Designing a minibinder against a Mycolicibacterium helix-turn-helix domain protein

Target sequence: MENTRVDEAAAYFADRLRTLMGGHLAVQPRTGRQRRVTPLSVHRMLQVEHPDLKLSQTQWYRYCNGVASPRLNEVCAVADIFGVTPSYFVRDTHPH

Starting binder sequence: NKKKKYILTEEERKRLDNVDTSDIEDTLEFLAMVAFKAFMVTGNKKFEKLLKRSVDVYKAYEDFEISDETTRRLIMEIVKELKEVLAQ

Co-folded model of the target and the binder:
Amino acid sequence: MENTRVDEAAAYFADRLRTLMGGHLAVQPRTGRQRRVTPLSVHRMLQVEHPDLKLSQTQWYRYCNGVASPRLNEVCAVADIFGVTPSYFVRDTHPH
Amino acid sequence: NKKKKYILTEEERKRLDNVDTSDIEDTLEFLAMVAFKAFMVTGNKKFEKLLKRSVDVYKAYEDFEISDETTRRLIMEIVKELKEVLAQ
Repeated sequence: MENTRVDEAAAYFADRLRTLMGGHLAVQPRTGRQRRVTPLSVHRMLQVEHPDLKLSQTQWYRYCNGVASPRLNEVCAVADIFGVTPSYFVRDTHPH
Repeated sequence: NKKKKYILTEEERKRLDNVDTSDIEDTLEFLAMVAFKAFMVTGNKKFEKLLKRSVDVYKAYEDFEISDETTRRLIMEIVKELKEVLAQ
């Protein structure tokens, strides 16, 4: 029973996020190595840059796995982390 | 252990049975993922607590609050508890 529009939006967000994480590098503070960002490291960035979100690790992992749809302010914060517009995470269902 | 086959893949289960702490960050991300998957499947709040512990250890390590040796010990404690709860 996972055929709601919320399920589609959740899956779309997770897929777009996965694509961005696969192309984004960060320096690990302790080792100095460059590695692709991960759900865990992005959550740390969100907590530092957007502490007002109060986004738990559990809820963040739900978003990363397409189990729940983020709120609009959460989409905006993630977009800010990656330097993309929030529309990157929202499926375009209308002609331009 | 039949309980593990519905939560983890065979590869994940084998990795949990023989954890390699040479890459601390990668190992903690694996433990966080295992705890999360187990929480989603079972609803058992012990797994949510283990997810939080894995993340807290990761942050403390990254912030230089704990040594590599301390971090590896905490990792093995999380592994032990994950395996115990998964076996229930």

None of these binders has been made or tested, so every structure and binding effect is a prediction.

Trial 1 makes F36L and K59Y in the starting binder, our first parent, or best design so far. Phe36, in helix 2, packs against target Tyr61, Arg62 and Asn65, while Lys59, in helix 3, lies against target Arg44 and hydrogen-bonds to Gln47. The variant is predicted to underperform the parent and is dropped. Leu36 reaches only target Thr58 and Tyr61, and Tyr59 keeps Arg44 but loses Gln47. Leucine may be too small to cover the ring's patch.

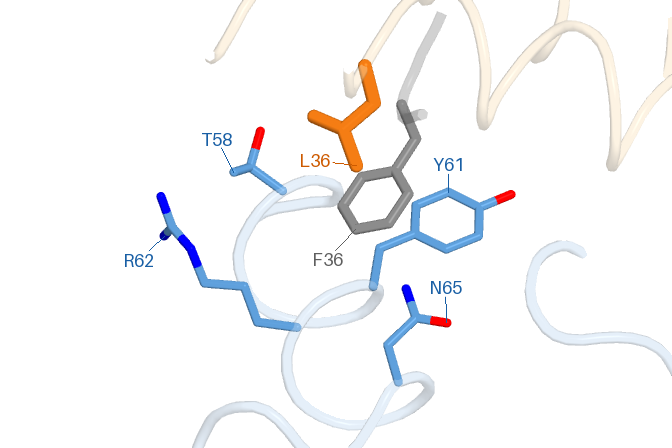
F36L near target Thr58, Tyr61, Arg62 and Asn65, with the old side chain gray, the new one orange and target residues blue. The close-ups each come from a single predicted structure, whose polar contacts are dashed; the text follows the consensus of the predictions, so the two can differ.

Trial 2 combines E29Y and S67V. Glu29, in helix 2, hydrogen-bonds to target Thr38 and packs against Thr38 and Leu40; Ser67, in a loop, grazes target Arg30. Grafting these onto the parent greatly loosens its predicted grip. No reliable pose emerges, though a bulky ring plausibly fits poorly where the carboxylate accepted a hydrogen bond.

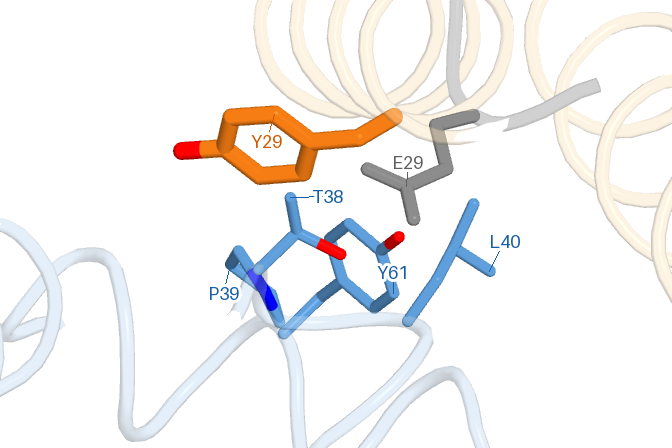
E29Y near target Thr38, Pro39, Leu40 and Tyr61.

Trial 3 pairs F36M with L51Y. Phe36 covers the patch around target Tyr61, and Leu51, in helix 3, rests on target Gln57 and Thr58. Predicted binding deteriorates sharply. The binder cannot be placed with confidence, so either the lost ring or the added phenol could be responsible.

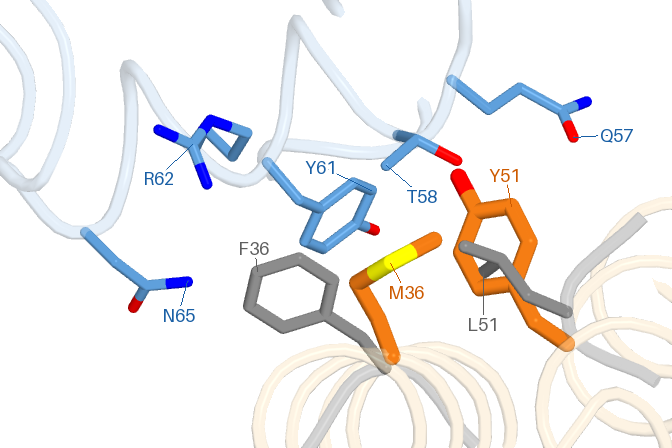
F36M and L51Y near target Gln57, Thr58, Tyr61, Arg62 and Asn65.

Trial 4 makes T21D and M40L. Thr21, in helix 1, has no lasting target contact, and binder Met40, in helix 2, leans on target Arg62. The pair is expected to improve binding, and the variant becomes the parent. Asp21 also makes no steady contact, while the new leucine packs against target Val67. That hydrophobic match may help, as may extra negative charge near an arginine-rich surface.

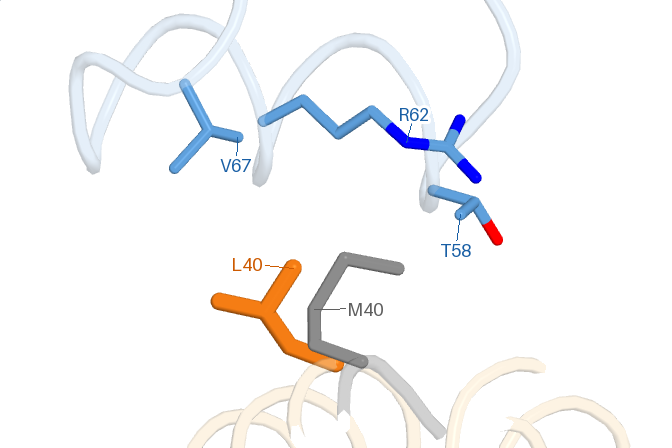
M40L near target Thr58, Arg62 and Val67.

Trial 5 introduces K59L and S67W, where Lys59 meets target Arg44 and Gln47, and Ser67 brushes target Arg30. The variant is modelled to engage the target far less strongly than the parent. Leu59 retains Arg44 without the Gln47 hydrogen bond, and Trp67 finds no steady partner. These modest changes hardly explain so large a loss.

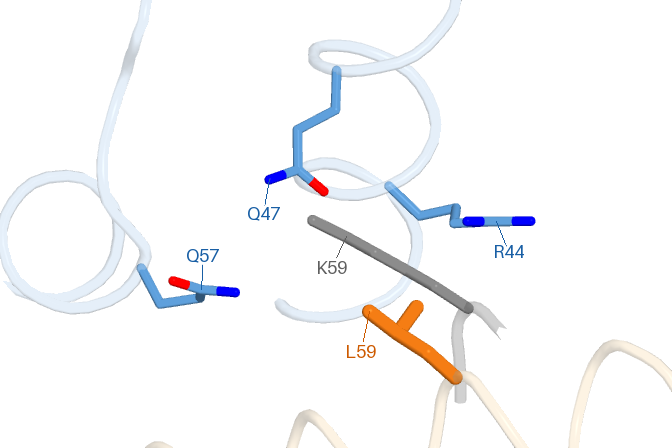
K59L near target Arg44, Gln47 and Gln57.

Trial 6 makes E62K and F64G. Glu62, in helix 3, touches target Pro29 and forms a salt bridge with Arg44; Phe64, in the following loop, packs against target Arg30. The variant falls far short of the parent in prediction, and its pose is uncertain. Lysine would put like charges together, while glycine removes a packing surface and probably loosens the loop.

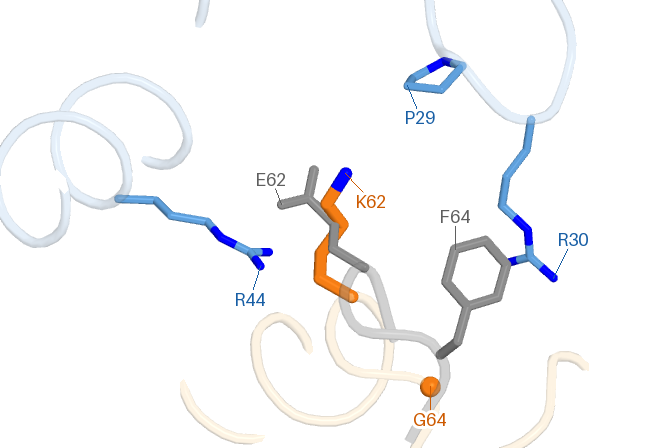
E62K and F64G near target Pro29, Arg30 and Arg44.

Trial 7 combines E29R and L51E. Glu29 sits on target Thr38 and Leu40, and Leu51 on target Gln57, Thr58 and Tyr61. Together they greatly weaken the predicted grip, leaving no dependable pose. Arginine cannot act as glutamate's replacement in accepting a hydrogen bond, and burying a charge at position 51 is probably costly.

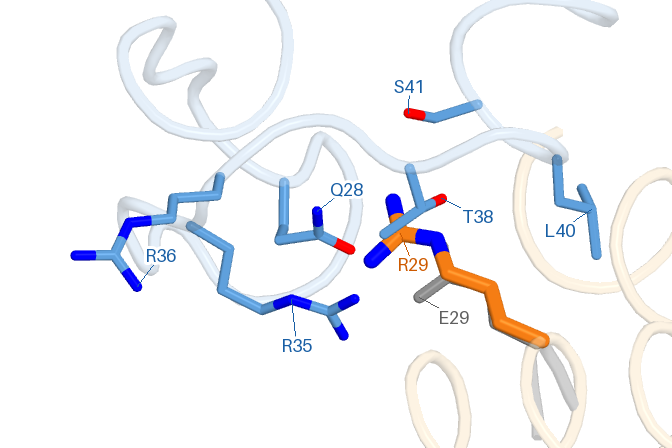
E29R, overlaid on the parent's pose, near target Gln28, Arg35, Arg36, Thr38, Leu40 and Ser41.

Trial 8 pairs E25D with E29H in helix 2. Glu25 skims target Gln28, Arg30 and Thr31, while Glu29 holds its hydrogen bond to target Thr38. Computed binding drops steeply. Asp25 gains a hydrogen bond to target Gln28, but His29 merely packs against Thr38, losing both the bond and target Leu40. Alongside trials 2 and 7, this suggests that Glu29 matters, although it never changes alone.

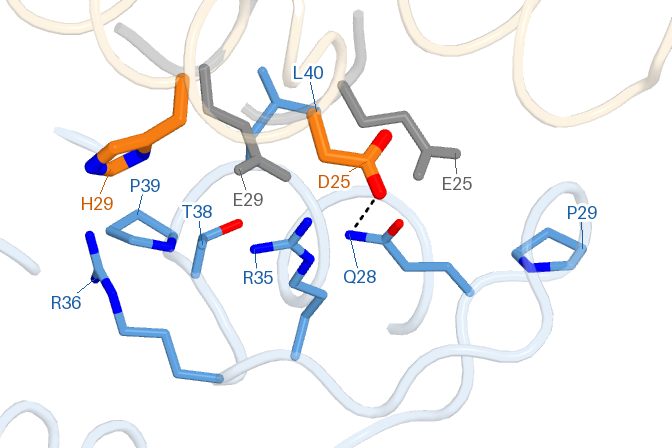
E29H and E25D near target Gln28, Pro29, Arg35, Arg36, Thr38, Pro39 and Leu40.

Trial 9 makes E25L and L51F. Glu25 lies at the margin near target Gln28, and Leu51 contacts target Gln57, Thr58 and Tyr61. These mutations are expected to strengthen binding, and both pass into the new parent. Leu25 packs against target Gln28 and Arg35, and Phe51 keeps leucine's partners. Binder Met33 and Phe36 gain packing on target Tyr61 and Thr58, respectively, while binder Phe39 and Glu48 lose their hold on Thr58. Broader nonpolar contact probably outweighs those losses, but neither mutation can take sole credit.

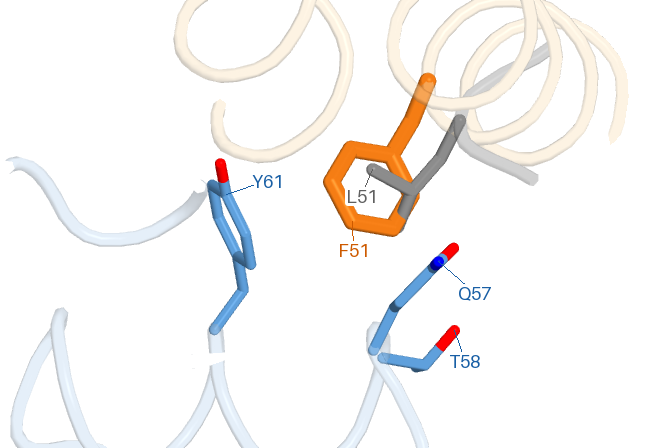
L51F near target Gln57, Thr58 and Tyr61.

Trial 10 introduces K59Y and E62I. Lys59 now rests on target Arg44, while Glu62 bridges to Arg44, hydrogen-bonds to target Gln28 and touches Pro29. The variant is predicted to engage the target about as strongly as the parent, which stays. Tyr59 hydrogen-bonds to target His43 and packs against His43, Arg44 and Gln47, whereas Ile62 only packs against Pro29 and Arg44. Gains at one position may offset losses at the other.

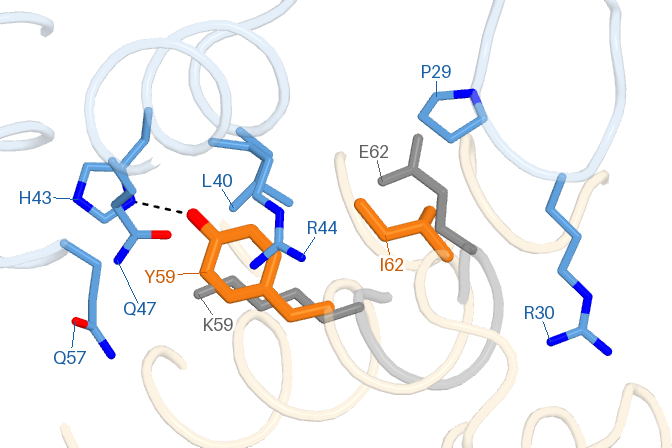
K59Y and E62I near target Pro29, Arg30, Leu40, His43, Arg44, Gln47 and Gln57.

Trial 11 combines M33Q with E62I. Met33, in helix 2, packs against target Pro39 and Tyr61, and Glu62 links target Gln28 and Arg44. The variant is computed to underperform the parent badly, with no trustworthy pose. Since E62I is tolerated in trial 10, suspicion falls on a polar glutamine in a hydrophobic site, although Tyr59 is also absent here.

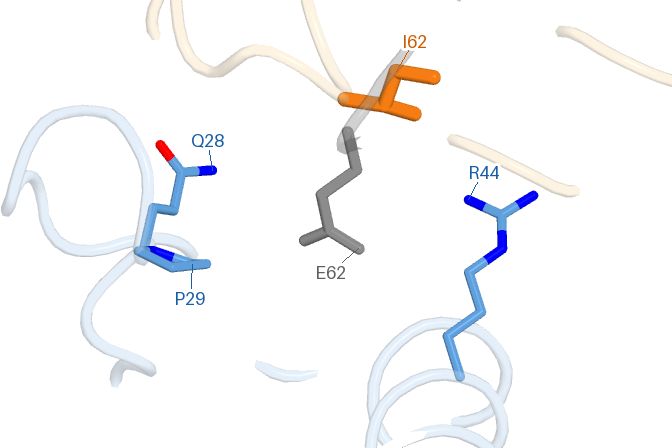
E62I near target Gln28, Pro29 and Arg44.

Trial 12 makes L40K and K52Q. Binder Leu40 contacts target Asn65 and Val67, and Lys52, in helix 3, grazes target Thr58. Adding these loosens the predicted grip. Gln52 gains a hydrogen bond to Thr58, but binder Phe36 loses its packing there, and Lys40 keeps only Val67. A charged side chain probably suits that valine less well than leucine does.

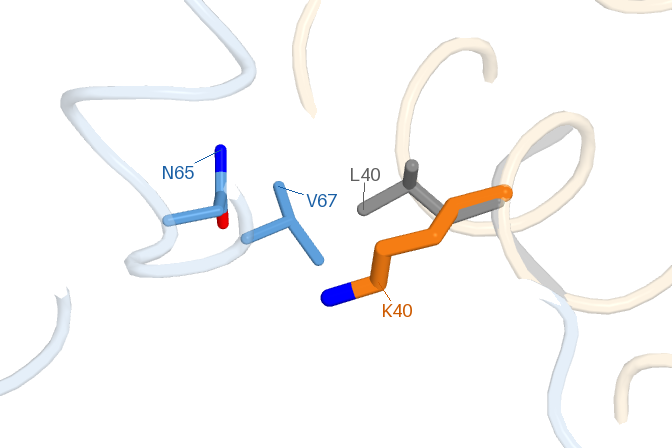
L40K near target Asn65 and Val67.

Trial 13 pairs Y58I with K59L in helix 3. Tyr58 packs against target Leu40, and Lys59 against target Arg44. Predicted binding worsens. Both replacements keep those partners, and Leu59 also reaches target Leu40, but binder Leu25, Glu29 and Met33 each lose some packing. The mutations may shift how neighboring helix 2 sits.

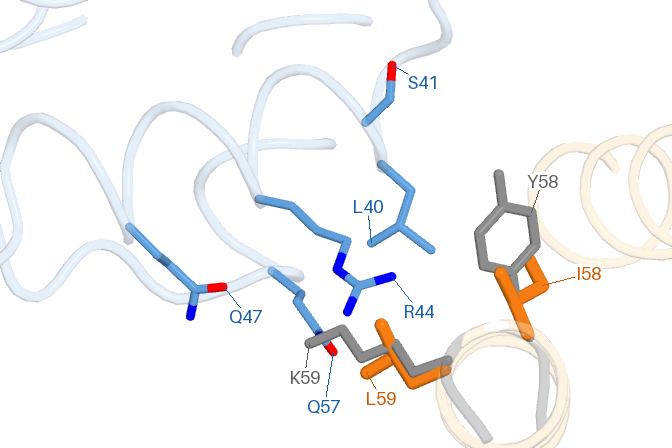
K59L and Y58I near target Leu40, Ser41, Arg44, Gln47 and Gln57.

Trial 14 makes D26Y and E62W. Asp26, in helix 2, forms a salt bridge with target Arg35, as Glu62 does with target Arg44. The pair is expected to weaken binding. Tyr26 packs against target Arg35 and Thr38 and hydrogen-bonds to the Arg36 backbone, while Trp62 lies on target Pro29 and Arg44. These contacts apparently fail to repay the lost charge pairing.

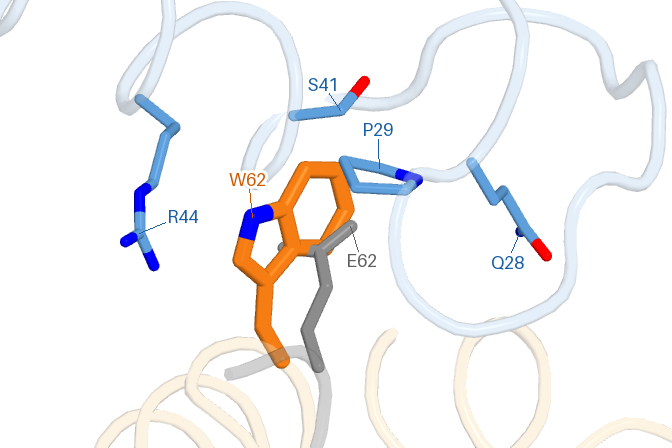
E62W near target Gln28, Pro29, Ser41 and Arg44.

Trial 15 introduces Y61L and D68T. Binder Tyr61, in helix 3, packs against target Arg30 with a backbone hydrogen bond, and Asp68, in helix 4, forms a salt bridge with the same arginine. The variant is modelled to bind less strongly than the parent. Neither new residue holds the target steadily, and binder Ile66 loses its backbone bond to Arg30, suggesting that these contacts support one another.

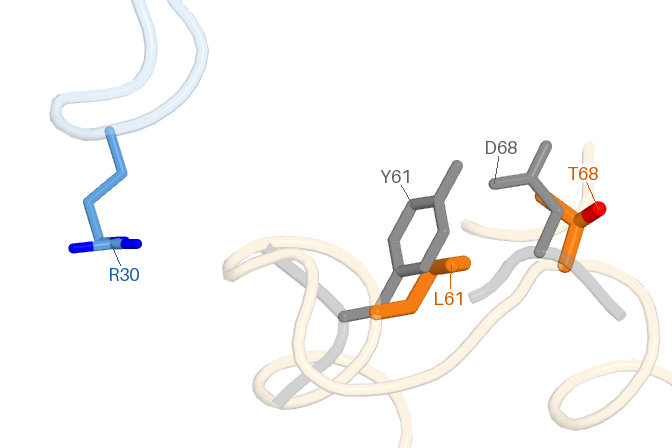
Y61L and D68T near target Arg30.

Trial 16 combines E48D and Y61K in helix 3. Glu48 only brushes target Thr58, while binder Tyr61 lies against target Arg30. The variant underperforms the parent in prediction. Asp48 remains marginal, Lys61 has no steady contact, and the Ile66 bond disappears again. The same losses with Asp68 intact suggest that the tyrosine ring organizes this region.

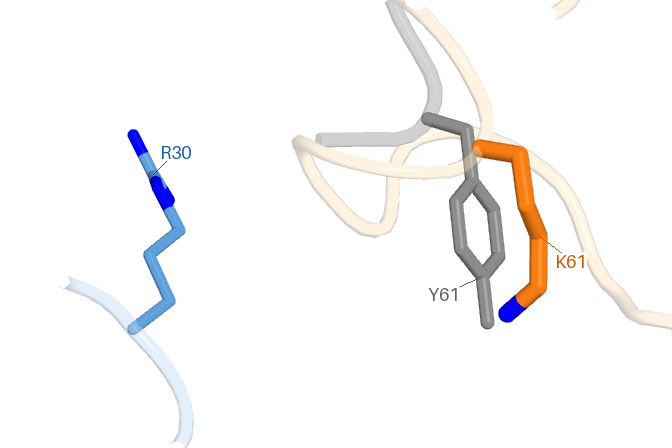
Y61K near target Arg30.

Trial 17 makes F36I and E62L. Phe36 spans target Thr58, Tyr61, Arg62 and Asn65, and Glu62 holds target Gln28, Pro29 and Arg44. The predicted grip loosens greatly, and no convincing pose is found. This fits a need for the ring at position 36, though the lost salt bridge may contribute.

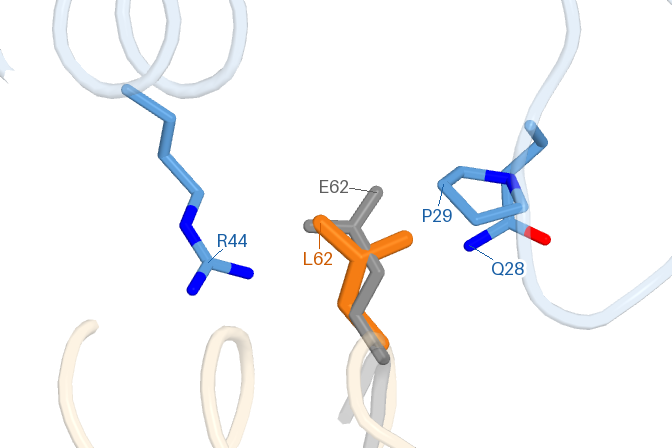
E62L, overlaid on the parent's pose, near target Gln28, Pro29 and Arg44.

Trial 18 pairs D23Q with F64Y, both in loops. Asp23 forms salt bridges with target Arg33 and Arg35, and Phe64 rests on target Arg30. Computed binding holds about steady, and the parent is retained. Gln23 hydrogen-bonds to Arg33, and Tyr64 still packs against Arg30, so each seems to preserve enough of the original role.

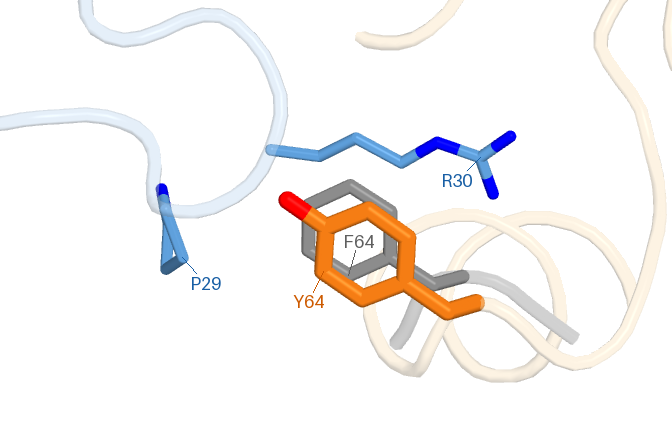
F64Y near target Pro29 and Arg30.

Trial 19 makes E48Q and E62Q. Glu48 is barely in reach of target Thr58, while Glu62 pairs with target Arg44 and Gln28. The mutations are expected to weaken binding greatly, and the pose is unresolved. Removing negative charge may matter, but trial 10 does without the Glu62 salt bridge, so that bond alone is an incomplete explanation.

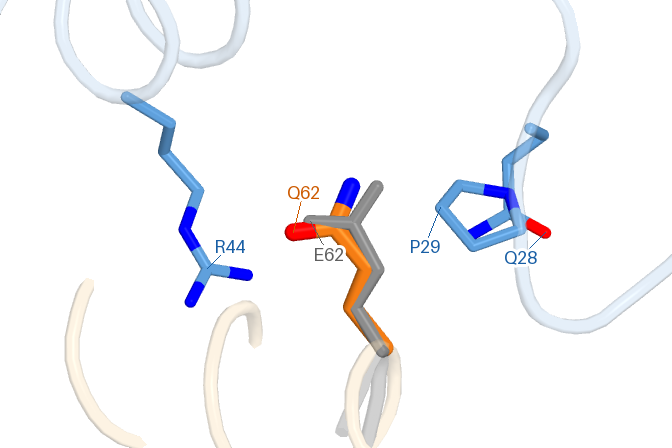
E62Q, overlaid on the parent's pose, near target Gln28, Pro29 and Arg44.

The best design overall comes from trial 9 and carries T21D, E25L, M40L and L51F. It is predicted to bind far better than the starting binder, with a confidently modelled interface.

Final binder sequence: NKKKKYILTEEERKRLDNVDDSDILDTLEFLAMVAFKAFLVTGNKKFEKLFKRSVDVYKAYEDFEISDETTRRLIMEIVKELKEVLAQ

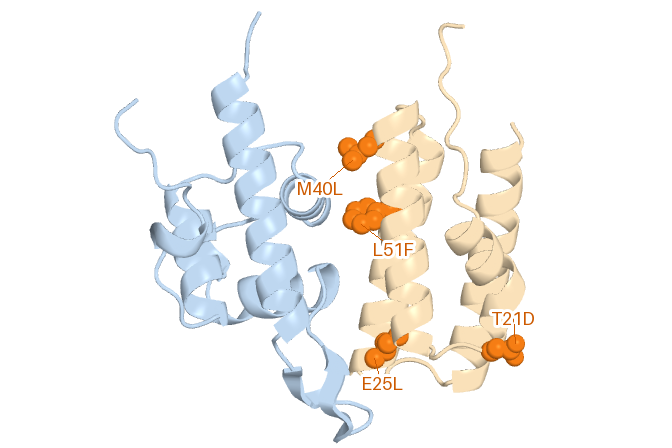
The final complex, with the target pale blue, the binder pale orange and side chains that differ from the start as orange spheres.

The predictions favor a nonpolar center, with binder Met33, Phe36 and Phe51 around target Tyr61, binder Leu40 against target Val67, and binder Leu25 along target Gln28 and Arg35. Around it, they favor acidic partners: binder Glu29 for target Thr38, Asp26 for target Arg35, Glu62 and Asp63 for target Arg44, and Asp68 for target Arg30. That last arginine also appears to want aromatic rings at binder positions 61 and 64.

There is some latitude, since Gln23 with Tyr64, and Tyr59 with Ile62, leave predicted binding about level. The predictions argue against replacing binder Glu29, Phe36 or Tyr61, putting polar or charged side chains in the nonpolar center, and turning acids into bases near the target's arginines. Because every mutation comes with a partner, these preferences for single positions remain inferences.